Side-chain changes in a nanobody against SdhE

The nanobody covers a mostly helical surface, along with an adjoining loop, on the FAD assembly factor SdhE from Piscirickettsiaceae. This surface mixes leucines and other nonpolar side chains with charged and polar ones. All structures and outcomes here are a structural model's predictions, plausible but untested by experiment.

Target sequence: MTKMQDSETQQAWLNRTLFQCKRGNLETELLLVAYAPKLLTASKQQQTLFLKLLNESDQDLFYWLLPNSLAQRPSCSWIPEEYQTLIMDIRDNYLISTR

Starting nanobody sequence: EVQLLESGGGEVQPGGSLRLSCAASGFTLSESIMSWYRQAPGKQREWVSTIFFSGITEYAESVKGRFTISRDNAKNTLYLQMSSLRAEDTAVYYCAAVRLAELLYKPPFEDAVEYWGQGTLVTVKP

Predicted starting complex, target first:
Amino acid sequence: MTKMQDSETQQAWLNRTLFQCKRGNLETELLLVAYAPKLLTASKQQQTLFLKLLNESDQDLFYWLLPNSLAQRPSCSWIPEEYQTLIMDIRDNYLISTR
Amino acid sequence: EVQLLESGGGEVQPGGSLRLSCAASGFTLSESIMSWYRQAPGKQREWVSTIFFSGITEYAESVKGRFTISRDNAKNTLYLQMSSLRAEDTAVYYCAAVRLAELLYKPPFEDAVEYWGQGTLVTVKP
Repeated sequence: MTKMQDSETQQAWLNRTLFQCKRGNLETELLLVAYAPKLLTASKQQQTLFLKLLNESDQDLFYWLLPNSLAQRPSCSWIPEEYQTLIMDIRDNYLISTR
Repeated sequence: EVQLLESGGGEVQPGGSLRLSCAASGFTLSESIMSWYRQAPGKQREWVSTIFFSGITEYAESVKGRFTISRDNAKNTLYLQMSSLRAEDTAVYYCAAVRLAELLYKPPFEDAVEYWGQGTLVTVKP
């Protein structure tokens, strides 16, 4: 098979992914950077979804990751359905892992 | 206007069970981090349990294995199922809605609480 050694491939993948997490908005970057290491043990589908999320605009990522917490607002029309679980996981990972 | 209304408190024998409810109005409960706190007479309020955005739950060591936090999004209601109750569980129990933005600067969760309920009393008989 053409499989590369997993540890070398995983480290290279993580380093590139962490670079792609860099943002002009610090809060968005903190959430994304904290989450990326968890993807080393995730499915390829989850890894691909995260990379797709990283290609969304910085403005969208900011509003999806850091919503007004308690104000009434239109329901989930702001977060595409494919990202809703991932966004919740990113938020929760930061809050739990950095306590 | 945001309101949190606890119910389900009462008197119970040691080893008994109760289920507390917290009905939320004025916001969508699943879009907030929700917690239970309790305060025994003469003591500081203490954290009991939290349910996060994805449904992950955490518990204080003193209640792990005995209490279960959950929510019903259709009813916009938070629950605390308490079992194997002990005298030290006697307290006023509060539900709390916590702001994500404040937690990024890592205050104690209690300092990030935006709304508190009025509380419901749980008494575990001696």

Numbering runs sequentially along each chain and follows no antibody scheme. Each mutant is made from, and compared with, the reference, meaning the best design so far.

1. Problem: What happens when S54E puts a glutamate in the binder's CDR2? Solution: The mutant is predicted to bind far more weakly. Binder Ser54 hydrogen-bonds to target Asp92 through both backbone and side chain, whereas the mutant has no reliable placement on the target. A longer, negative side chain probably suits this acidic neighbour poorly. Serine stays.

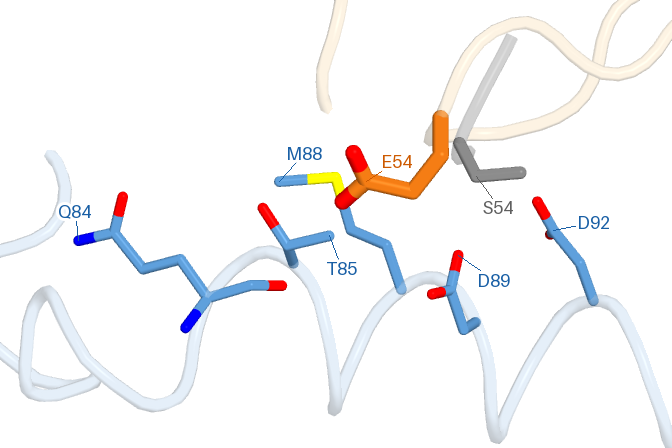
S54E is overlaid on the reference pose near target Met88, Asp89 and Asp92, with the old side chain gray, the new one orange and target residues blue. Throughout, dashed lines are the polar contacts of just the one model drawn; a bond that most other predictions lack is treated as absent in the text.

2. Problem: How does an uncharged aromatic residue, S54Y, fare at the same position? Solution: Much weaker binding is predicted, so the reference stands. The model again finds no convincing arrangement of the complex. Tyrosine has a hydroxyl, but its ring likely holds that group too far out to reproduce serine's bond to target Asp92.

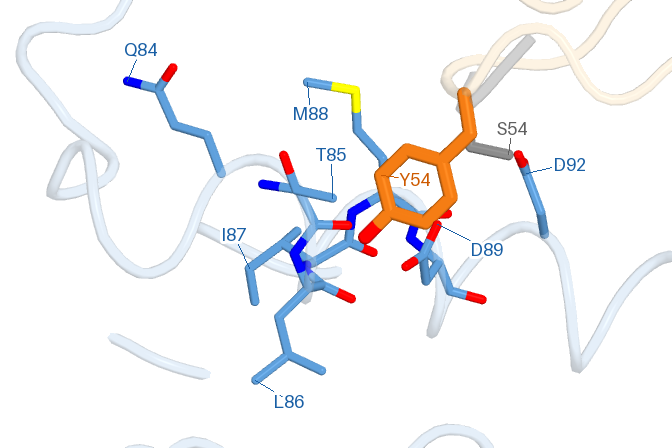
S54Y is overlaid on the reference pose beside target Met88, Asp89 and Asp92.

3. Problem: I33V shortens a CDR1 side chain by one carbon. What follows? Solution: This mutant is predicted to bind more tightly and becomes the reference. Binder Ile33 rests against target Leu95, while valine only grazes it. The reduced contact does not explain the gain.

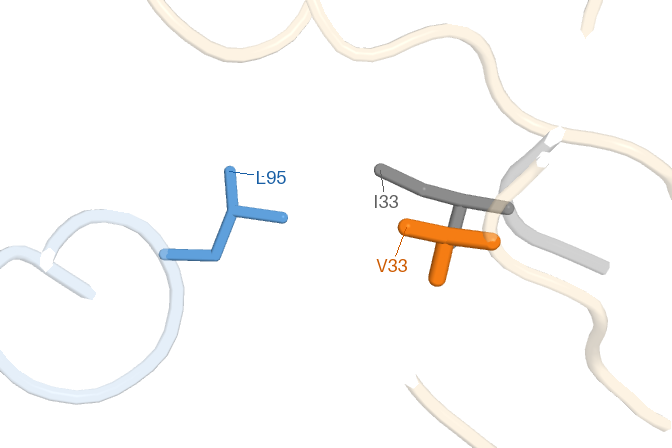
I33V is shown with target Leu95.

4. Problem: What is the effect of removing a CDR2 side chain with S54G? Solution: Predicted binding is far weaker, and serine is retained. In the current reference, binder Ser54 touches target Met88 as well as bonding to Asp92; the glycine mutant cannot be placed with confidence. Since larger and smaller replacements all do badly, crowding alone is an unlikely explanation. The short reach of serine's hydroxyl seems well matched to the aspartate.

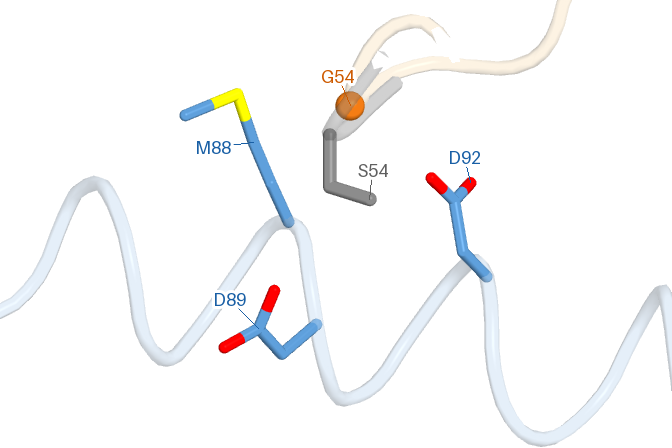
S54G is shown with target Met88, Asp89 and Asp92.

5. Problem: F109W enlarges an aromatic side chain in CDR3. How does the mutant compare? Solution: It is predicted to bind more tightly, and F109W is carried forward with I33V. Binder Phe109 lies against target Arg99; tryptophan keeps that contact and also reaches target Leu95. The broader ring plausibly helps by spanning both residues, although binder Ser54 loses its contact with target Met88.

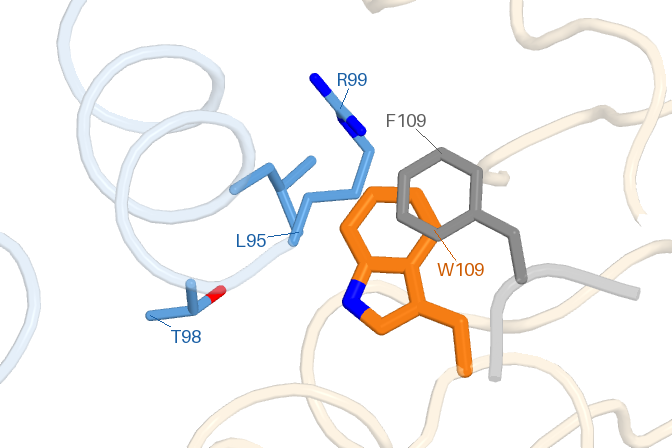
F109W is shown with target Leu95, Thr98 and Arg99.

6. Problem: What does L100F, which brings a ring into CDR3, do? Solution: The mutant is predicted to bind about as tightly as the reference, which keeps leucine. Binder Leu100 sits among target Leu31, Leu66, Arg91 and Leu95. Phenylalanine meets the same residues and adds Pro67, while binder Phe53 loses contact with target Leu95. This largely nonpolar site appears to accept extra bulk without rewarding it.

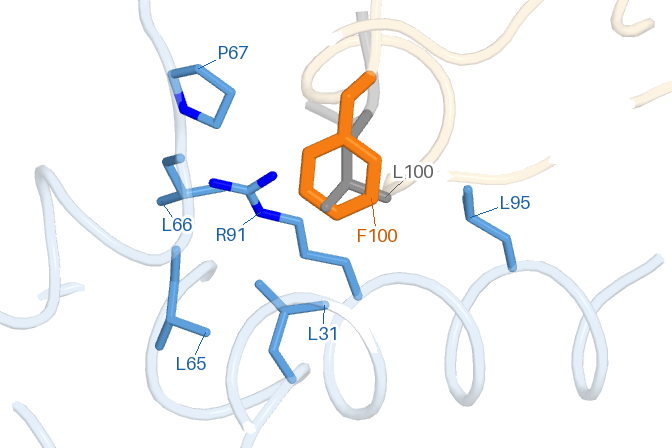
L100F is shown among target Leu31, Leu66, Pro67, Arg91 and Leu95.

7. Problem: What if L100V makes that side chain smaller? Solution: The model predicts weaker binding, so leucine remains. Valine touches target Pro67 and Leu95 but no longer reaches Leu31, Leu66 or Arg91, suggesting that it underfills the site. Elsewhere, binder Phe27 parts from target Leu70 and binder Leu104 from target Leu31. A new hydrogen bond from binder Trp109 to target Thr98 apparently does not compensate.

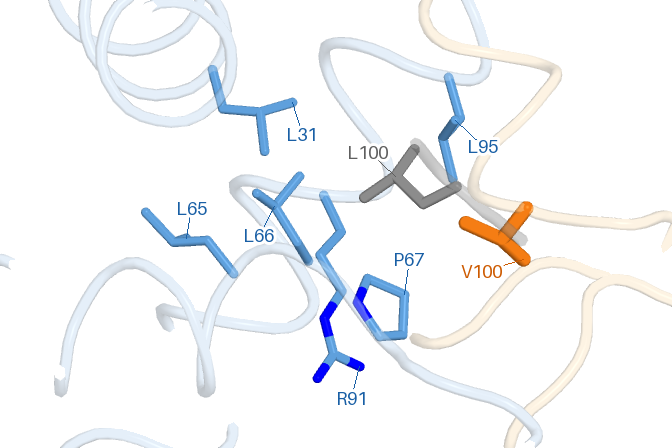
L100V is shown among target Leu31, Leu66, Pro67, Arg91 and Leu95.

8. Problem: F53Q exchanges a CDR2 ring for a polar amide. What is the result? Solution: This mutant is predicted to bind far more weakly and is set aside. Binder Phe53 contacts target Met88, Arg91, Asp92 and Leu95, and its backbone hydrogen-bonds to Asp92. No dependable pose emerges with glutamine, which probably cannot replace the ring's broad nonpolar face against this helix.

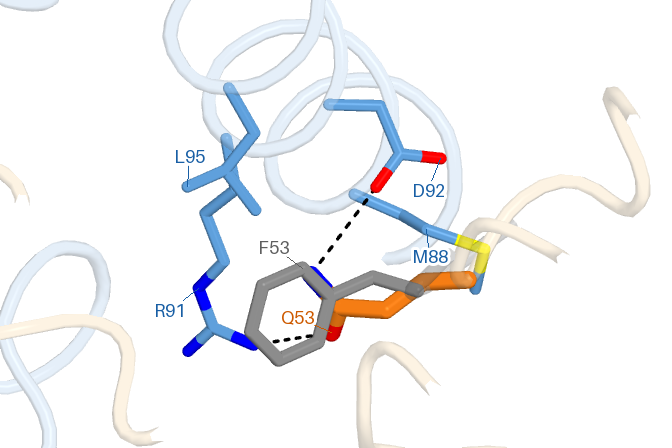
F53Q is shown with target Met88, Arg91, Asp92 and Leu95.

9. Problem: How does R99E, a charge reversal in the binder's CDR3, affect the complex? Solution: Tighter binding is predicted, and R99E joins the reference. Binder Arg99 hydrogen-bonds to the backbone of target Asn68 and leans on Leu70. Glutamate instead sits against target Ser69, bonding to its backbone and hydroxyl. Binder Phe27 shifts from target Leu70 to Ser69, binder Glu31 also meets that serine, and binder Thr28 bonds to it backbone to backbone. This reorganized hold on the loop likely outweighs the lost packing of binder Phe53 against target Asp92.

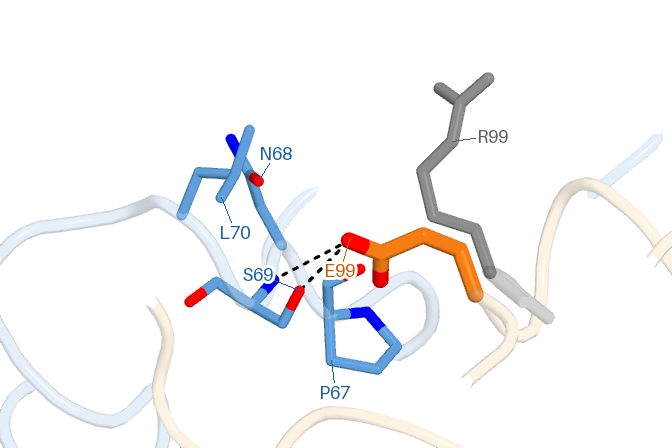
The binder's R99E is shown with target Pro67, Asn68, Ser69 and Leu70.

10. Problem: What comes of shortening that acidic side chain with E99D? Solution: Predicted binding is essentially unchanged, and glutamate stays. Aspartate preserves the packing and hydrogen bonds with target Ser69, while binder Val33 gains contact with target Leu95. The carboxylate, a good hydrogen-bond acceptor, seems to matter more than the exact length.

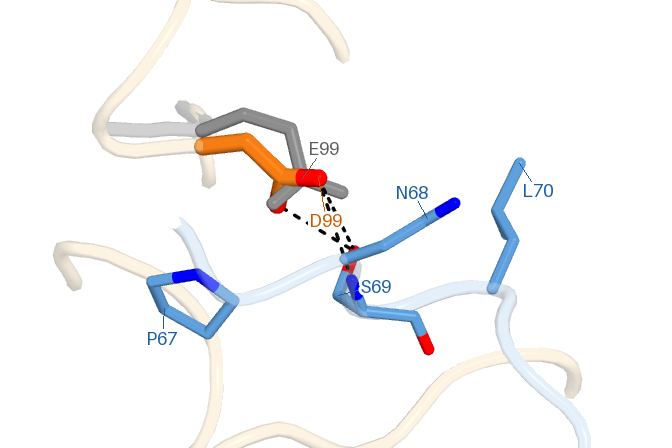
E99D is shown with target Pro67, Asn68, Ser69 and Leu70.

11. Problem: L100S places a small polar residue in CDR3. How does it fare? Solution: The mutant is predicted to bind much more weakly, leaving the reference in place. Binder Leu100 now contacts target Leu31, Leu66, Pro67, Arg91 and Leu95, whereas serine merely brushes Pro67. The loop contacts also rearrange: binder Phe27 and Thr28 release target Ser69, while binder Phe27 and Glu114 engage target Leu70. Taken with valine and phenylalanine, this suggests a need for nonpolar bulk at least as great as leucine's.

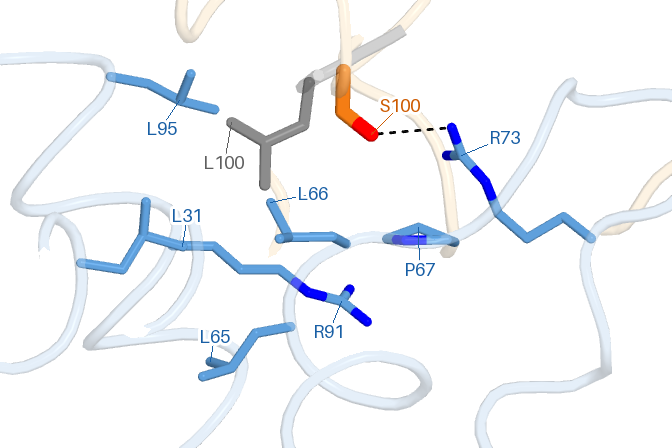
L100S is shown among target Leu31, Leu66, Pro67, Arg91 and Leu95.

12. Problem: What happens when F53I puts a branched aliphatic residue in CDR2? Solution: The prediction is far weaker binding, so phenylalanine is kept. In this reference its ring touches target Pro67, Met88, Arg91 and Leu95. The isoleucine mutant has no trustworthy pose to inspect, but the result implies that nonpolar character alone is insufficient.

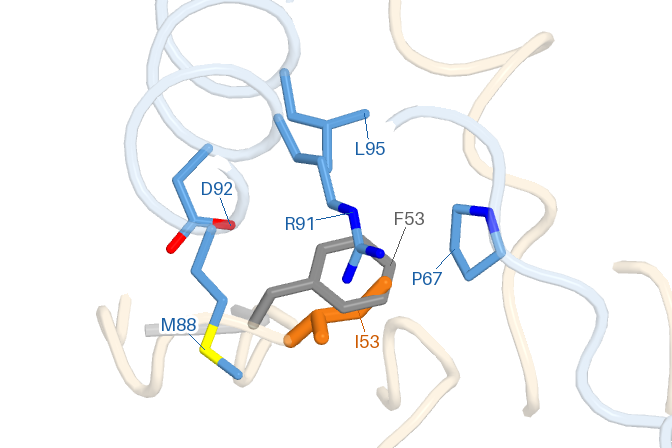
F53I is overlaid on the reference pose with target Pro67, Met88, Arg91, Asp92 and Leu95.

13. Problem: Leucine branches farther from the backbone than isoleucine. How does F53L compare with the reference? Solution: It too is predicted to bind much more weakly and is dropped. Leucine retains the backbone hydrogen bond to target Asp92 and the contact with Arg91, but loses Pro67, Met88 and Leu95. Binder Glu99 also gives up part of its hold on target Ser69, and binder Glu31 leaves target Pro74. All the replacements tried here point to the value of a wide, flat ring.

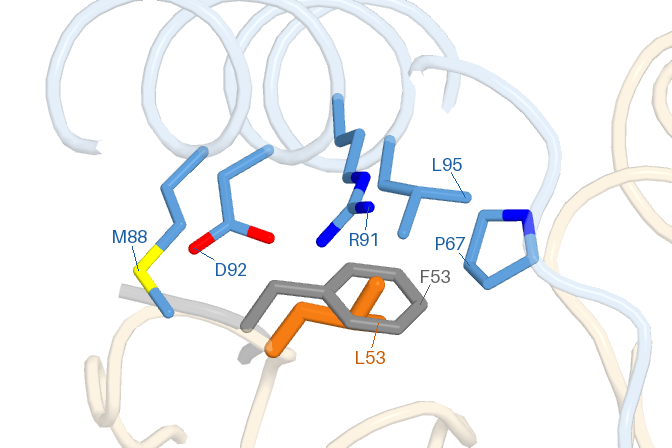
F53L is shown with target Pro67, Met88, Arg91, Asp92 and Leu95.

14. Problem: V33K introduces a long, positive side chain into CDR1. What follows? Solution: Binding is predicted to be far weaker, and valine remains. Binder Val33 only skims target Leu95, yet with lysine the model cannot settle on a complex. That slight contact explains little, though a long, charged residue may be hard to accommodate beside the leucine.

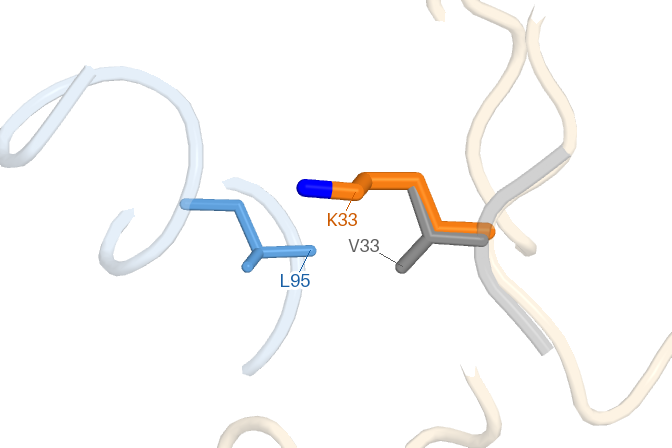
V33K is overlaid on the reference pose beside target Leu95.

15. Problem: What is the effect of W109R, which trades a CDR3 aromatic residue for a basic one? Solution: The mutant is predicted to bind far more weakly, so tryptophan stays. Binder Trp109 spans target Leu95 and Arg99, whereas arginine makes no consistent target contact, perhaps because the target's arginine repels it. Farther away, binder Thr28 and Glu31 lose hydrogen bonds to the backbones of target Ser69 and Ser75, respectively. New packing against target Leu70 and Asp92 does not appear to offset these losses.

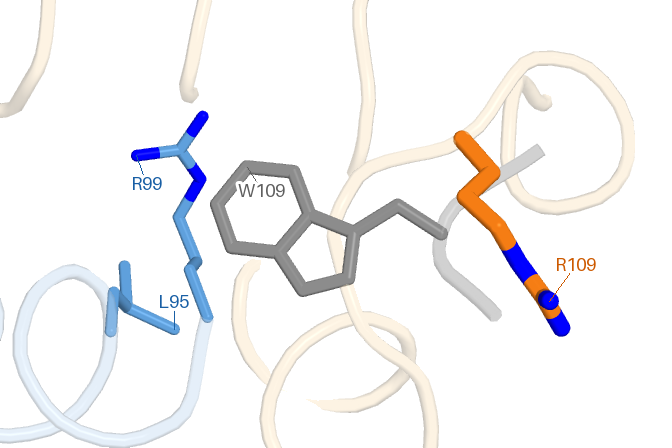
W109R is shown with target Leu95 and Arg99.

16. Problem: Y105F removes a hydroxyl from CDR3. What does that do? Solution: This mutant is predicted to bind about as well as the reference, which is retained. Binder Tyr105 lies against target Leu26 and Leu30 and hydrogen-bonds to Glu27. Phenylalanine keeps the leucine contacts without the bond, and binder framework residue Trp47 loses touch with target Arg99. The hydroxyl seems to add little, possibly because water can satisfy the glutamate equally well.

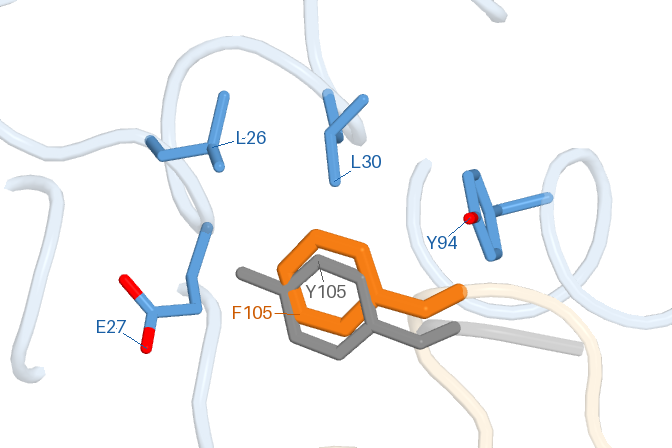
Y105F is shown with target Leu26, Glu27, Leu30 and Tyr94.

The best design of the series carries I33V, R99E and F109W. It is predicted to bind far more tightly than the starting nanobody, and its interface is modelled with confidence.

Final sequence: EVQLLESGGGEVQPGGSLRLSCAASGFTLSESVMSWYRQAPGKQREWVSTIFFSGITEYAESVKGRFTISRDNAKNTLYLQMSSLRAEDTAVYYCAAVELAELLYKPPWEDAVEYWGQGTLVTVKP

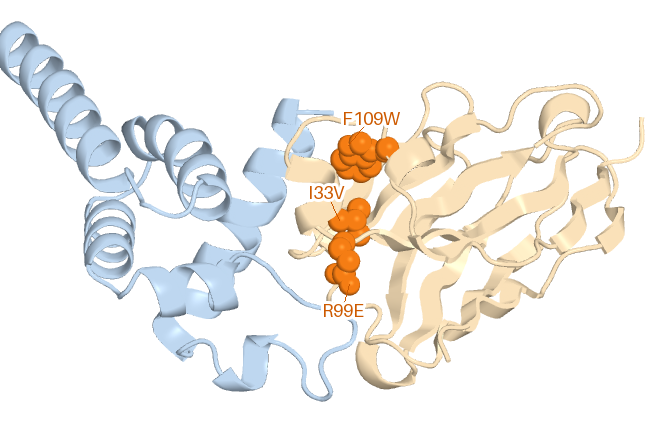
The whole final complex is shown with the target pale blue, the binder pale orange and the side chains that differ from the start as orange spheres.

The predictions favor a binder that surrounds target Leu95 and its neighbours with large nonpolar side chains: phenylalanine at binder position 53, leucine or phenylalanine at 100, and tryptophan at 109, which also reaches target Arg99. Binder Phe52, Leu103 and Leu104 add to this packing, though no mutant tests them. At binder position 33, the compact valine ranks best.

The favored polar anchors are serine at binder position 54, bonded to target Asp92, and glutamate or aspartate at binder position 99, bonded to target Ser69. Either tyrosine or phenylalanine serves at binder position 105. Within the binder, the predictions argue against replacing Ser54, removing the ring at 53, shrinking the side chain at 100, or placing a positive charge at 33, 99 or 109.